# Covering an oily surface on GID complex subunit 8

How does a small protein grip a surface where oily side chains lie among carboxylates, serine hydroxyls and exposed backbone? Covering hydrocarbon releases water, but covering a polar group carries a cost unless a new partner replaces that water. This is the problem posed by a site of helices and a loop on GID complex subunit 8 from Schizosaccharomyces.

The target sequence: MVGTSSLDISMSGSSSSDAEQWEKQTKSVHIDNSDVNSLILDYLVIQGDEEAAKTFAEEAQITDYYIPPYVKERLEICELIKSGSINSAICKLNELEPEILDTNSELLFELLRLRLLELIREVVEEKDTSDLAVERCLNFAHENLAPLAPSNQKFLNSLELTMSLLCFPPSSYSPALKNVLNYSQRERVANLANVSILKSQGLSNESRLLSLVNFERWCEKEAQRNSIEVQKFVPKASIK

The starting design, an 80-residue minibinder: MSKFSKELIVEGLEFMYEELGGDGELSEEDVDVERLIHILEILEGEEDAEEFFNADYEDPEEFAIAFQRSLFDALLSESE

Folding the sequences together gives this model.
């Protein structure tokens, strides 16, 4: 029967032999429950579910963990962003840690862009038909967003795309323009704020569990690109 | 006086639309020319906006380039 030739096993049905080798190797991997429990606790802490994290740690007998300070304030800021109360979120961010917005121009730009989007909705959704509604959009963009854009091409492109909403009829918006108006942008920016606060407290900006899932998806994609047969794995999304 | 037509504006906006990754065509009836004029008046001032819309343009691409330049250069200009 066939041995390996240049890392390929030659046999009748060599791709079948590769699949059998892969399955054998994956079945030999041992994953401790303590490792799984550590990943779950890490996720709960980063998500800010303080009571769940404490309860889980007791049940899993994990004593070496850290819950960052100001969890309530962090969650409140995120909820303000998700609800569209951007000025209040900025105020509370500055009360919590002024250096976050001073050093994180991406977060500041994205928060101000969400504020601009609310002004643009007043115009394009005909909630305010006055001449002043358009003027408020332009003045806000010029005074608050434009100063940040020249130093960063990503900000410039984002500002141009956002302002284009005023130039085109809503009935003709491309998918890209419709995506700019999508309320999912609030969730994205709230997650950016959450990460920025955790980073200022010396914590990882993404849970190890989510990092592992993203890495596994990258590995599957890369194996497919190199014509390596692997058993497809779809992680169960029971933790968010 | 009547150098400036809605058709030219619509074709110019279509160049911008394609540059932004858009596909398809703009409805001429839905284009708000008065809003476009008002935008430039706010950003450039009434005199400069009037000069823009009264200029001679050879084709819609020239209009699109001029409009995009006026709009975003003025928006990005430093405050005085």
């Amino acid at each position: 029967m066939v041995g390996t030739s240049s890392l390929d096993i030659s046999m009748s049905g060599s791709s079948s032999s590769d699949a059998e080798q892969w399955e054998k190797q994956t079945k030999s991997v041992h994953i401790d429950n303590s490792d799984v429990n550590s990943l779950i606790l890490d996720y709960l802490v980063i998500q800010g579910d303080e009571e769940a994290a404490k309860t889980f740690a007791e049940e899993a007998q994990i004593t070496d963990y850290y819950i960052p300070p100001y969890v309530k304030e962090r969650l409140e800021i995120c909820e303000l962003i998700k609800s569209g109360s951007i000025n209040s979120a900025i105020c509370k961010l500055n009360e919590l840690e002024p250096e976050i917005l001073d050093t994180n121009s991406e977060l500041l730009f994205e928060l101000l862009r969400l504020r601009l989007l609310e002004l643009i909705r007043e115009v394009v959704e005909e909630k305010d038909t006055s001449d002043l509604a358009v003027e408020r959009c332009l003045n806000f963009a010029h005074e608050n967003l434009a100063p940040l854009a020249p130093s960063n091409q990503k900000f410039l492109n984002s500002l141009e795309l956002t302002m284009s909403l005023l130039c085109f009829p809503p009935s003709s918006y491309s998918p890209a323009l419709k995506n700019v108006l999508n309320y999912s942008q609030r969730e994205r920016v709230a997650n950016l704020a959450n990460v920025s606060i955790l980073k200022s407290q010396g914590l990882s900006n993404e849970s190890r569990l989510l990092s592992l899932v993203n890495f596994e998806r990258w590995c599957e994609k890369e194996a497919q690109r190199n014509s390596i047969e692997v058993q497809k794995f779809v992680p169960k999304a029971s933790i968010k | 006086m009547s150098k400036f037509s809605k058709e030219l504006i619509v074709e110019g906006l279509e160049f911008m639309y394609e540059e932004l990754g858009g596909d398809g065509e703009l409805s001429e009836e839905d284009v708000d020319v008065e809003r476009l004029i008002h935008i430039l008046e706010i950003l450039e001032g009434e005199e400069d906006a009037e000069e823009f819309f009264n200029a001679d343009y050879e084709d819609p691409e020239e209009f699109a380039i001029a409009f995009q330049r006026s709009l975003f250069d003025a928006l990005l200009s430093e405050s005085e």

Every structure here is computed, and every effect on binding is judged from those models rather than measured. Each round makes its substitutions in the current lead, the best design so far. Positions up to 80 below are the binder's, and higher ones are the target's.

## Helix 2 and the loop before it

Does predicted binding survive changing arginine 35 to phenylalanine? No, it weakens sharply. Arg35, in helix 2, hydrogen-bonds to the backbone of the target's Leu166, and the variant has no reliable docked position. Phenylalanine has no side-chain donor, which may be part of the cost.

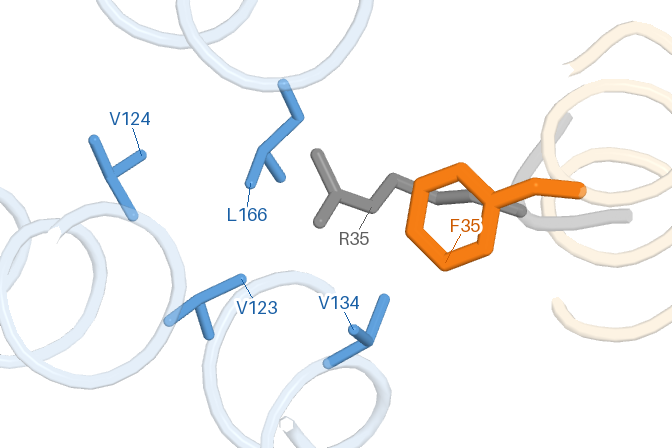
Arginine 35 to phenylalanine near target Val123, Val124, Val134 and Leu166, with the old side chain gray, the new one orange and target residues blue. Dashes in these pictures mark polar contacts in a single prediction; the text follows the consensus of the predictions, so the two can differ.

True or false: changing leucine 13 to isoleucine, arginine 35 to tyrosine and leucine 43 to tyrosine loosens predicted binding? True. Ile13 still meets the target's Phe168, Tyr43 still meets Leu138, and Tyr35 keeps the Leu166 bond while reaching Thr129. Neighboring contacts shift, with Asp30 leaving Pro169 and Ile39 leaving Leu138, but no single substitution can be blamed.

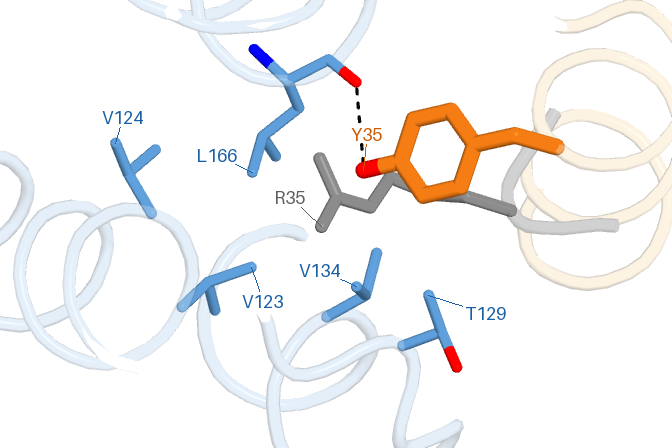
Arginine 35 to tyrosine near target Val134, Thr129 and Leu166.

Is changing aspartate 30 to methionine predicted to be better, worse or the same for binding? Worse. Both side chains rest on the target's Pro169, but only aspartate hydrogen-bonds to Ser171. This loop position seems to prefer a polar group, and a new backbone bond from Ser77 to His142 does not compensate.

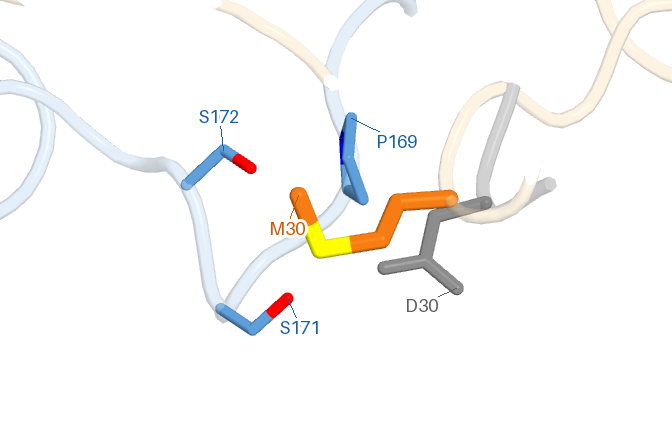
Aspartate 30 to methionine beside target Pro169, Ser171 and Ser172.

## Helix 4

Would changing leucine 76 to alanine alter predicted binding? Yes, it becomes weaker. Leu76 lies against the target's Ala146 and Leu156, whereas alanine makes no lasting contact. A methyl group is probably too short to cover this oily patch.

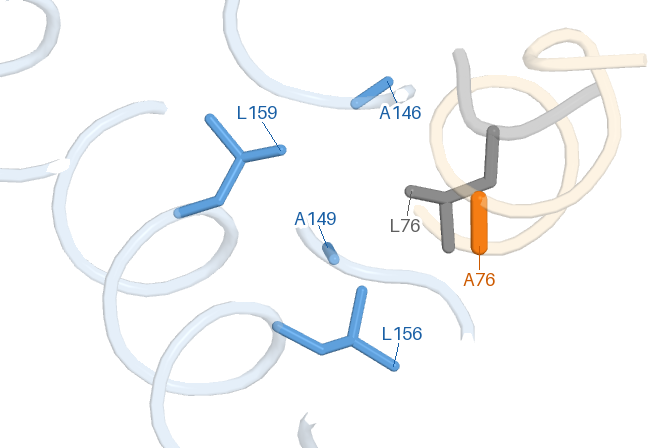
Leucine 76 to alanine near target Ala146, Ala149, Leu156 and Leu159.

Does modelled binding hold up after changing phenylalanine 72 to lysine? No, it weakens. The ring lies against the target's Glu160, so we might expect lysine to form a salt bridge there. Instead it settles against Leu156, suggesting that a broad nonpolar face serves better than an opposite charge.

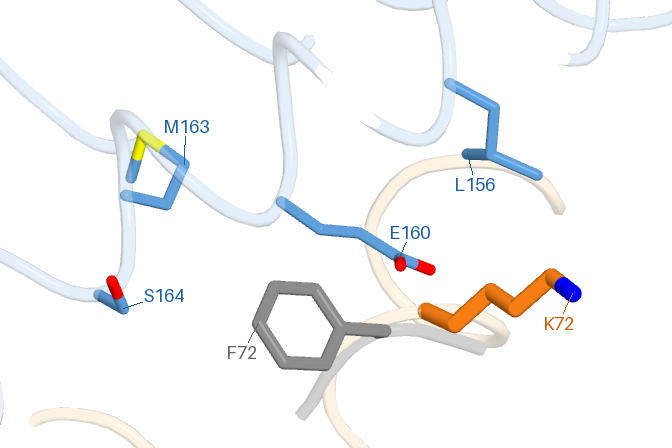
Phenylalanine 72 to lysine near target Leu156, Glu160 and Met163.

True or false: changing leucine 13 to methionine, aspartate 30 to tyrosine and leucine 75 to valine lowers predicted affinity? True, and by a wide margin. The original residues touch the target's Phe168, its Pro169 and Ser171, and a pocket around Met163, respectively. The variant yields no trustworthy complex, so we cannot apportion the damage.

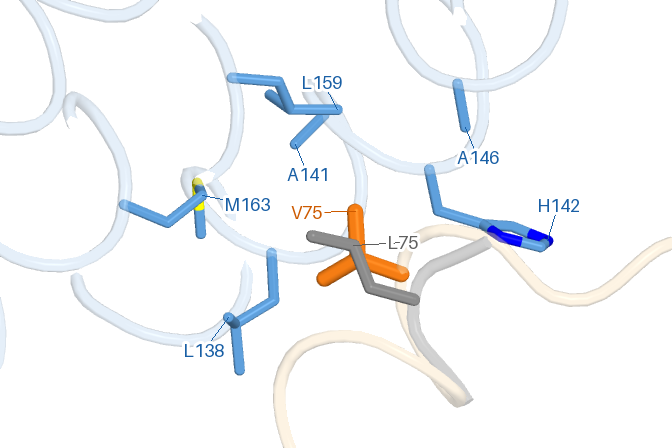
Leucine 75 to valine among target Ala141, His142, Leu159 and Met163.

What about leucine 75 to aspartate alone: is predicted binding better, worse or the same? Far worse. Leu75 nestles among the target's Ala141, His142, Leu159 and Met163, with its backbone hydrogen-bonded to His142. With aspartate, the model cannot place the binder confidently, plausibly because a carboxylate would have to shed water to enter this largely nonpolar pocket.

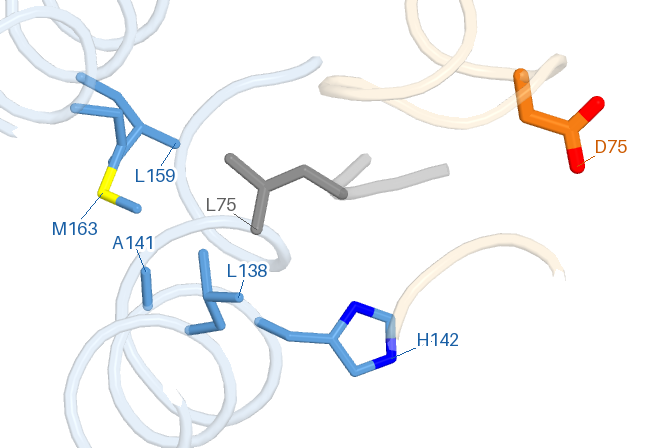
Leucine 75 to aspartate, laid onto the earlier design's pose, among target Ala141, His142, Leu159 and Met163.

## Helix 2 and helix 1

Would changing isoleucine 39 to leucine make any difference to predicted binding? Yes, it gets weaker. Leucine keeps the helix 2 contact with the target's Leu138 and adds Val134. The contacts do not explain the loss, though isoleucine's branching may fit better.

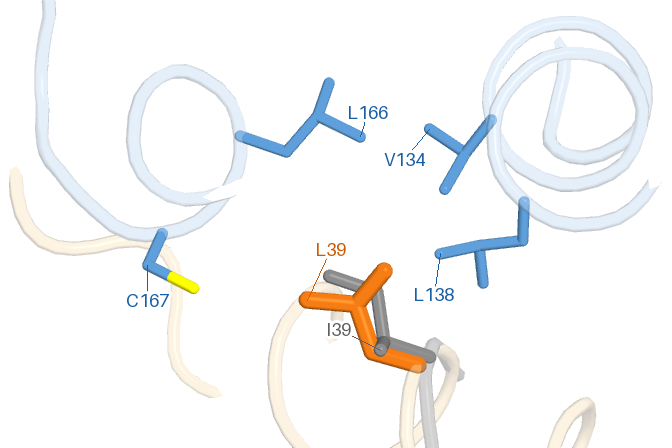
Isoleucine 39 to leucine near target Val134, Leu138 and Leu166.

Does predicted binding come through changing histidine 38 to leucine intact? Yes, and it improves. His38 hydrogen-bonds to the backbone of the target's Asp131 and touches Val134. Leucine gives up that bond but lies against both residues, and Ile42 now reaches Val134 too. Nonpolar coverage seems worth more here than the bond, and this variant becomes the current lead.

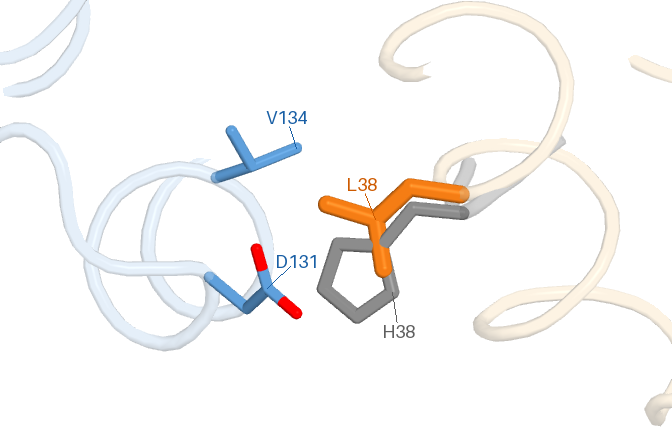
Histidine 38 to leucine beside target Asp131 and Val134.

True or false: changing methionine 16 to tyrosine weakens predicted binding? True. Either side chain, projecting from helix 1, leans on the target's Phe168. The ring gains no new partner in this design, but the contacts give no clear reason for the decline.

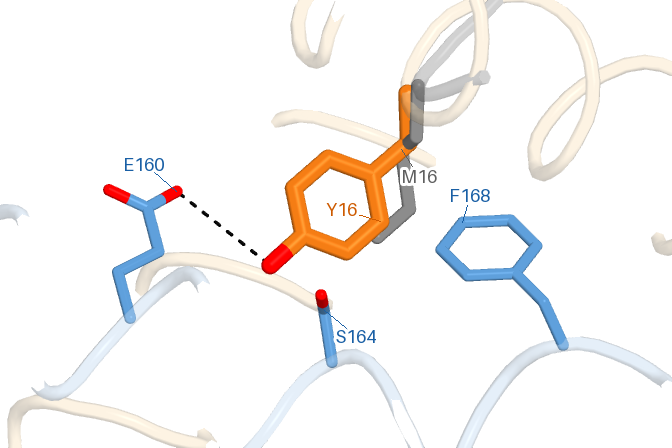
Methionine 16 to tyrosine near target Glu160, Ser164 and Phe168.

Does changing isoleucine 42 to valine leave predicted binding better, worse or the same? About the same. The shorter side chain loses the target's Val134 but keeps Glu135 and Leu138, so the extra carbon appears dispensable. The current lead retains isoleucine.

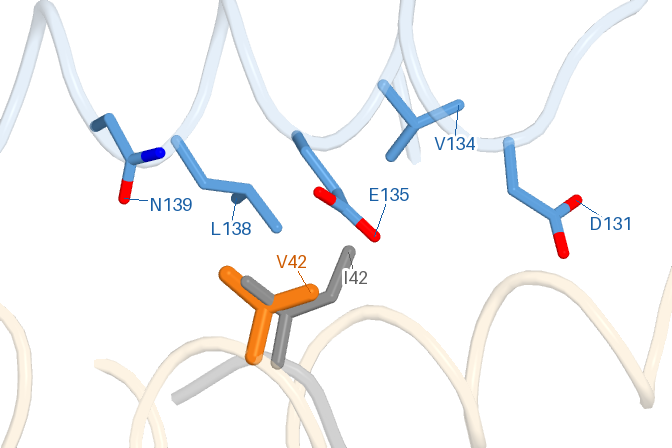
Isoleucine 42 to valine near target Val134, Glu135 and Leu138.

Would changing arginine 35 to histidine shift predicted binding? Yes, it weakens. Histidine preserves the bond to the target's Leu166 backbone, as tyrosine did, so that bond alone is not enough. Arginine's reach, flexibility or charge may supply something these rings lack.

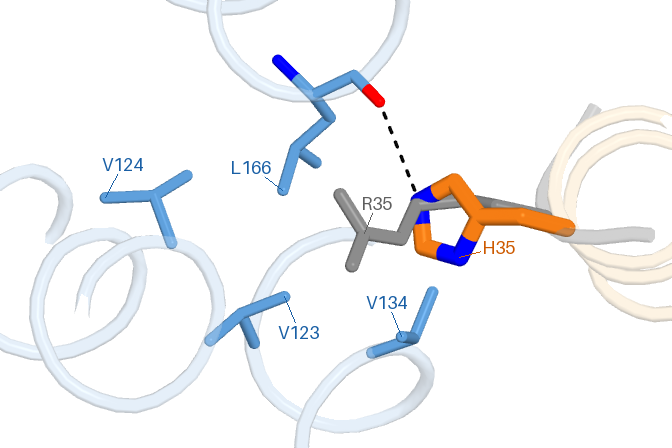
Arginine 35 to histidine near target Val123, Val124, Val134 and Leu166.

## Around helices 4 and 1

Does predicted binding withstand changing phenylalanine 72 to asparagine? No, it weakens. In the current lead, the ring covers the target's Glu160 and Met163. Asparagine hydrogen-bonds to Glu160 but loses Met163. As with lysine, a polar group seems a poor exchange for the ring's surface.

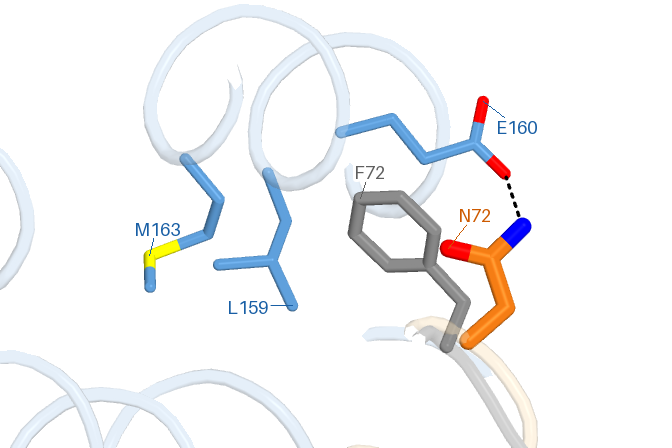
Phenylalanine 72 to asparagine near target Leu159, Glu160 and Met163.

True or false: changing tyrosine 17 to histidine loosens predicted binding? False; the model favors histidine, and it joins the current lead. His17 keeps the contact with the target's Phe168 and the hydrogen bond to the Ser172 backbone, while giving up tyrosine's packing against Ser172 and Ser174. Lost contacts do not explain a gain, but the smaller ring may sit more easily against this loop.

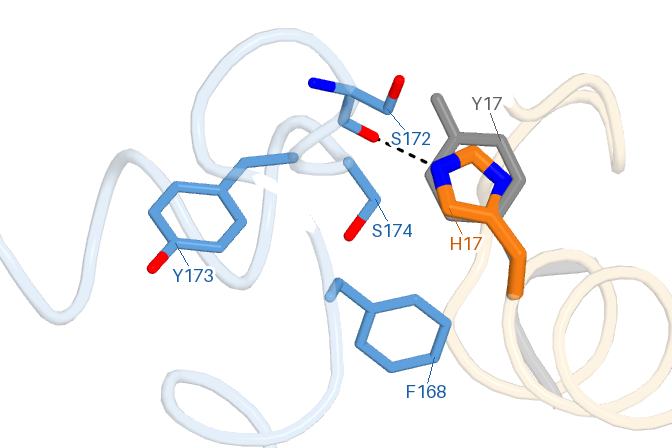
Tyrosine 17 to histidine beside target Phe168, Ser172 and Ser174.

Now take histidine 17 to tyrosine, glutamate 25 to leucine and valine 31 to leucine: is predicted binding better, worse or the same? Far worse. Tyr17 regains its earlier contacts. In the binder's loop, Glu25 only grazes the target's Ser172 and Leu25 finds no stable partner, while Leu31 brushes Cys167 and Pro169. Undoing the histidine probably contributes, and exposed leucines may too, but these contacts do not account for so large a drop.

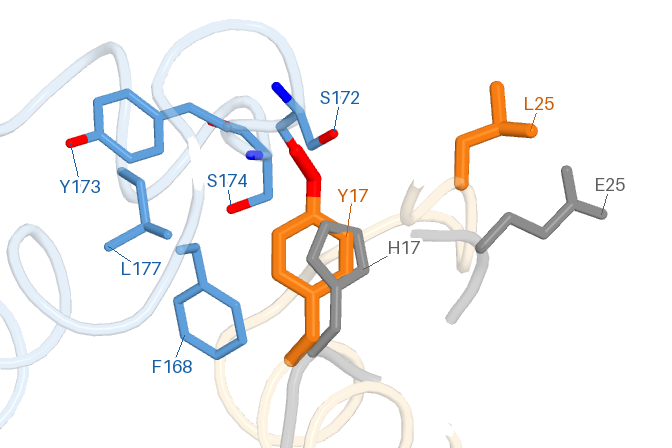
Histidine 17 to tyrosine and glutamate 25 to leucine near target Phe168, Ser172 and Ser174.

Would changing leucine 13 to methionine, by itself, affect predicted binding? Yes, it becomes weaker. Leucine sits against the target's Phe168, whereas methionine only skims it and Cys167. Asp30 also loses its bond to Ser171, and Leu75 loses Ala141 and Leu159, suggesting that Leu13 helps seat the whole binder.

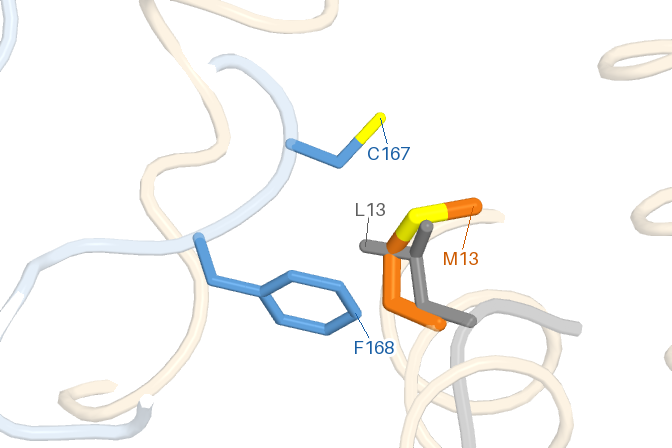
Leucine 13 to methionine beside target Cys167 and Phe168.

Does predicted binding survive changing methionine 16 to tyrosine, isoleucine 37 to leucine and leucine 71 to tyrosine? Yes, and it improves, so all three enter the current lead. Tyr16 now hydrogen-bonds to the target's Ser164 and covers Cys167 as well as Phe168. Position 37 makes no sustained contact before or after. In helix 4, Leu71 hardly reaches Cys167, but Tyr71 spans Leu138, Met163 and Cys167 and bonds to the Met163 backbone.

Tyrosine's ring and hydroxyl plausibly suit this mixed surface. Yet Tyr16 alone was unfavorable in an earlier lead, and neither of the other substitutions is tested separately, so the credit belongs to the combination.

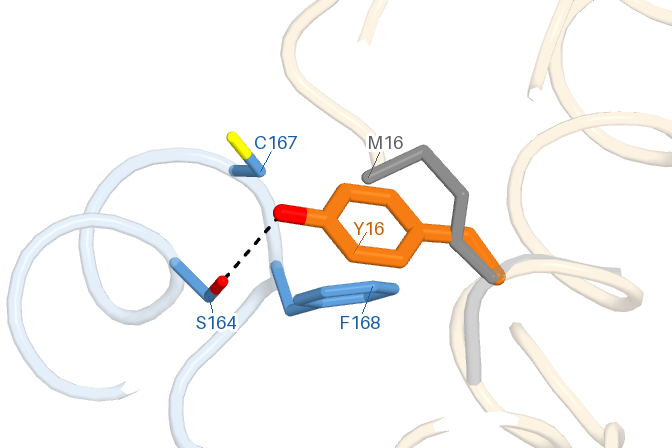
Methionine 16 to tyrosine beside target Ser164, Cys167 and Phe168.

## The whole interface

The best design overall carries Tyr16, His17, Leu37, Leu38 and Tyr71. Its interface is modelled with confidence, and its predicted binding is far better than the starting design's.

Its sequence: MSKFSKELIVEGLEFYHEELGGDGELSEEDVDVERLLLILEILEGEEDAEEFFNADYEDPEEFAIAFQRSYFDALLSESE

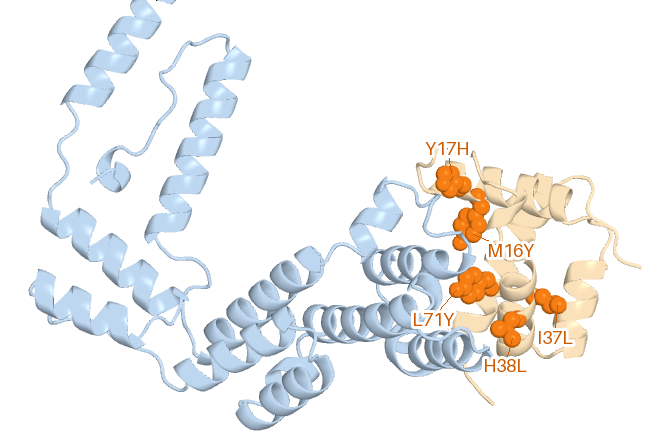
The final complex, with the target pale blue, the binder pale orange and side chains that differ from the start as orange spheres.

So what does this target want? The predictions favor well-fitted nonpolar side chains along its helices: the binder's Leu75 against His142 and Met163, Leu76 over Ala146 and Leu156, Phe72 against Glu160, Leu38 on Val134 and Ile39 on Leu138. Position 42 accepts isoleucine or valine. Around the target's Phe168, they favor Leu13 and a compact His17 that bonds to the Ser172 backbone. They also favor keeping Arg35 at the Leu166 backbone and Asp30 beside Pro169, and they support tyrosines at 16 and 71 as part of a combination with Leu37.

The models argue against charge at 75, polar replacements at 72, shortening 76, rings at 35, and methionine at 13 or 30. On this surface, an added hydrogen bond or contact is no guarantee of tighter predicted binding, and the shape of the side chain that makes it seems to matter as much.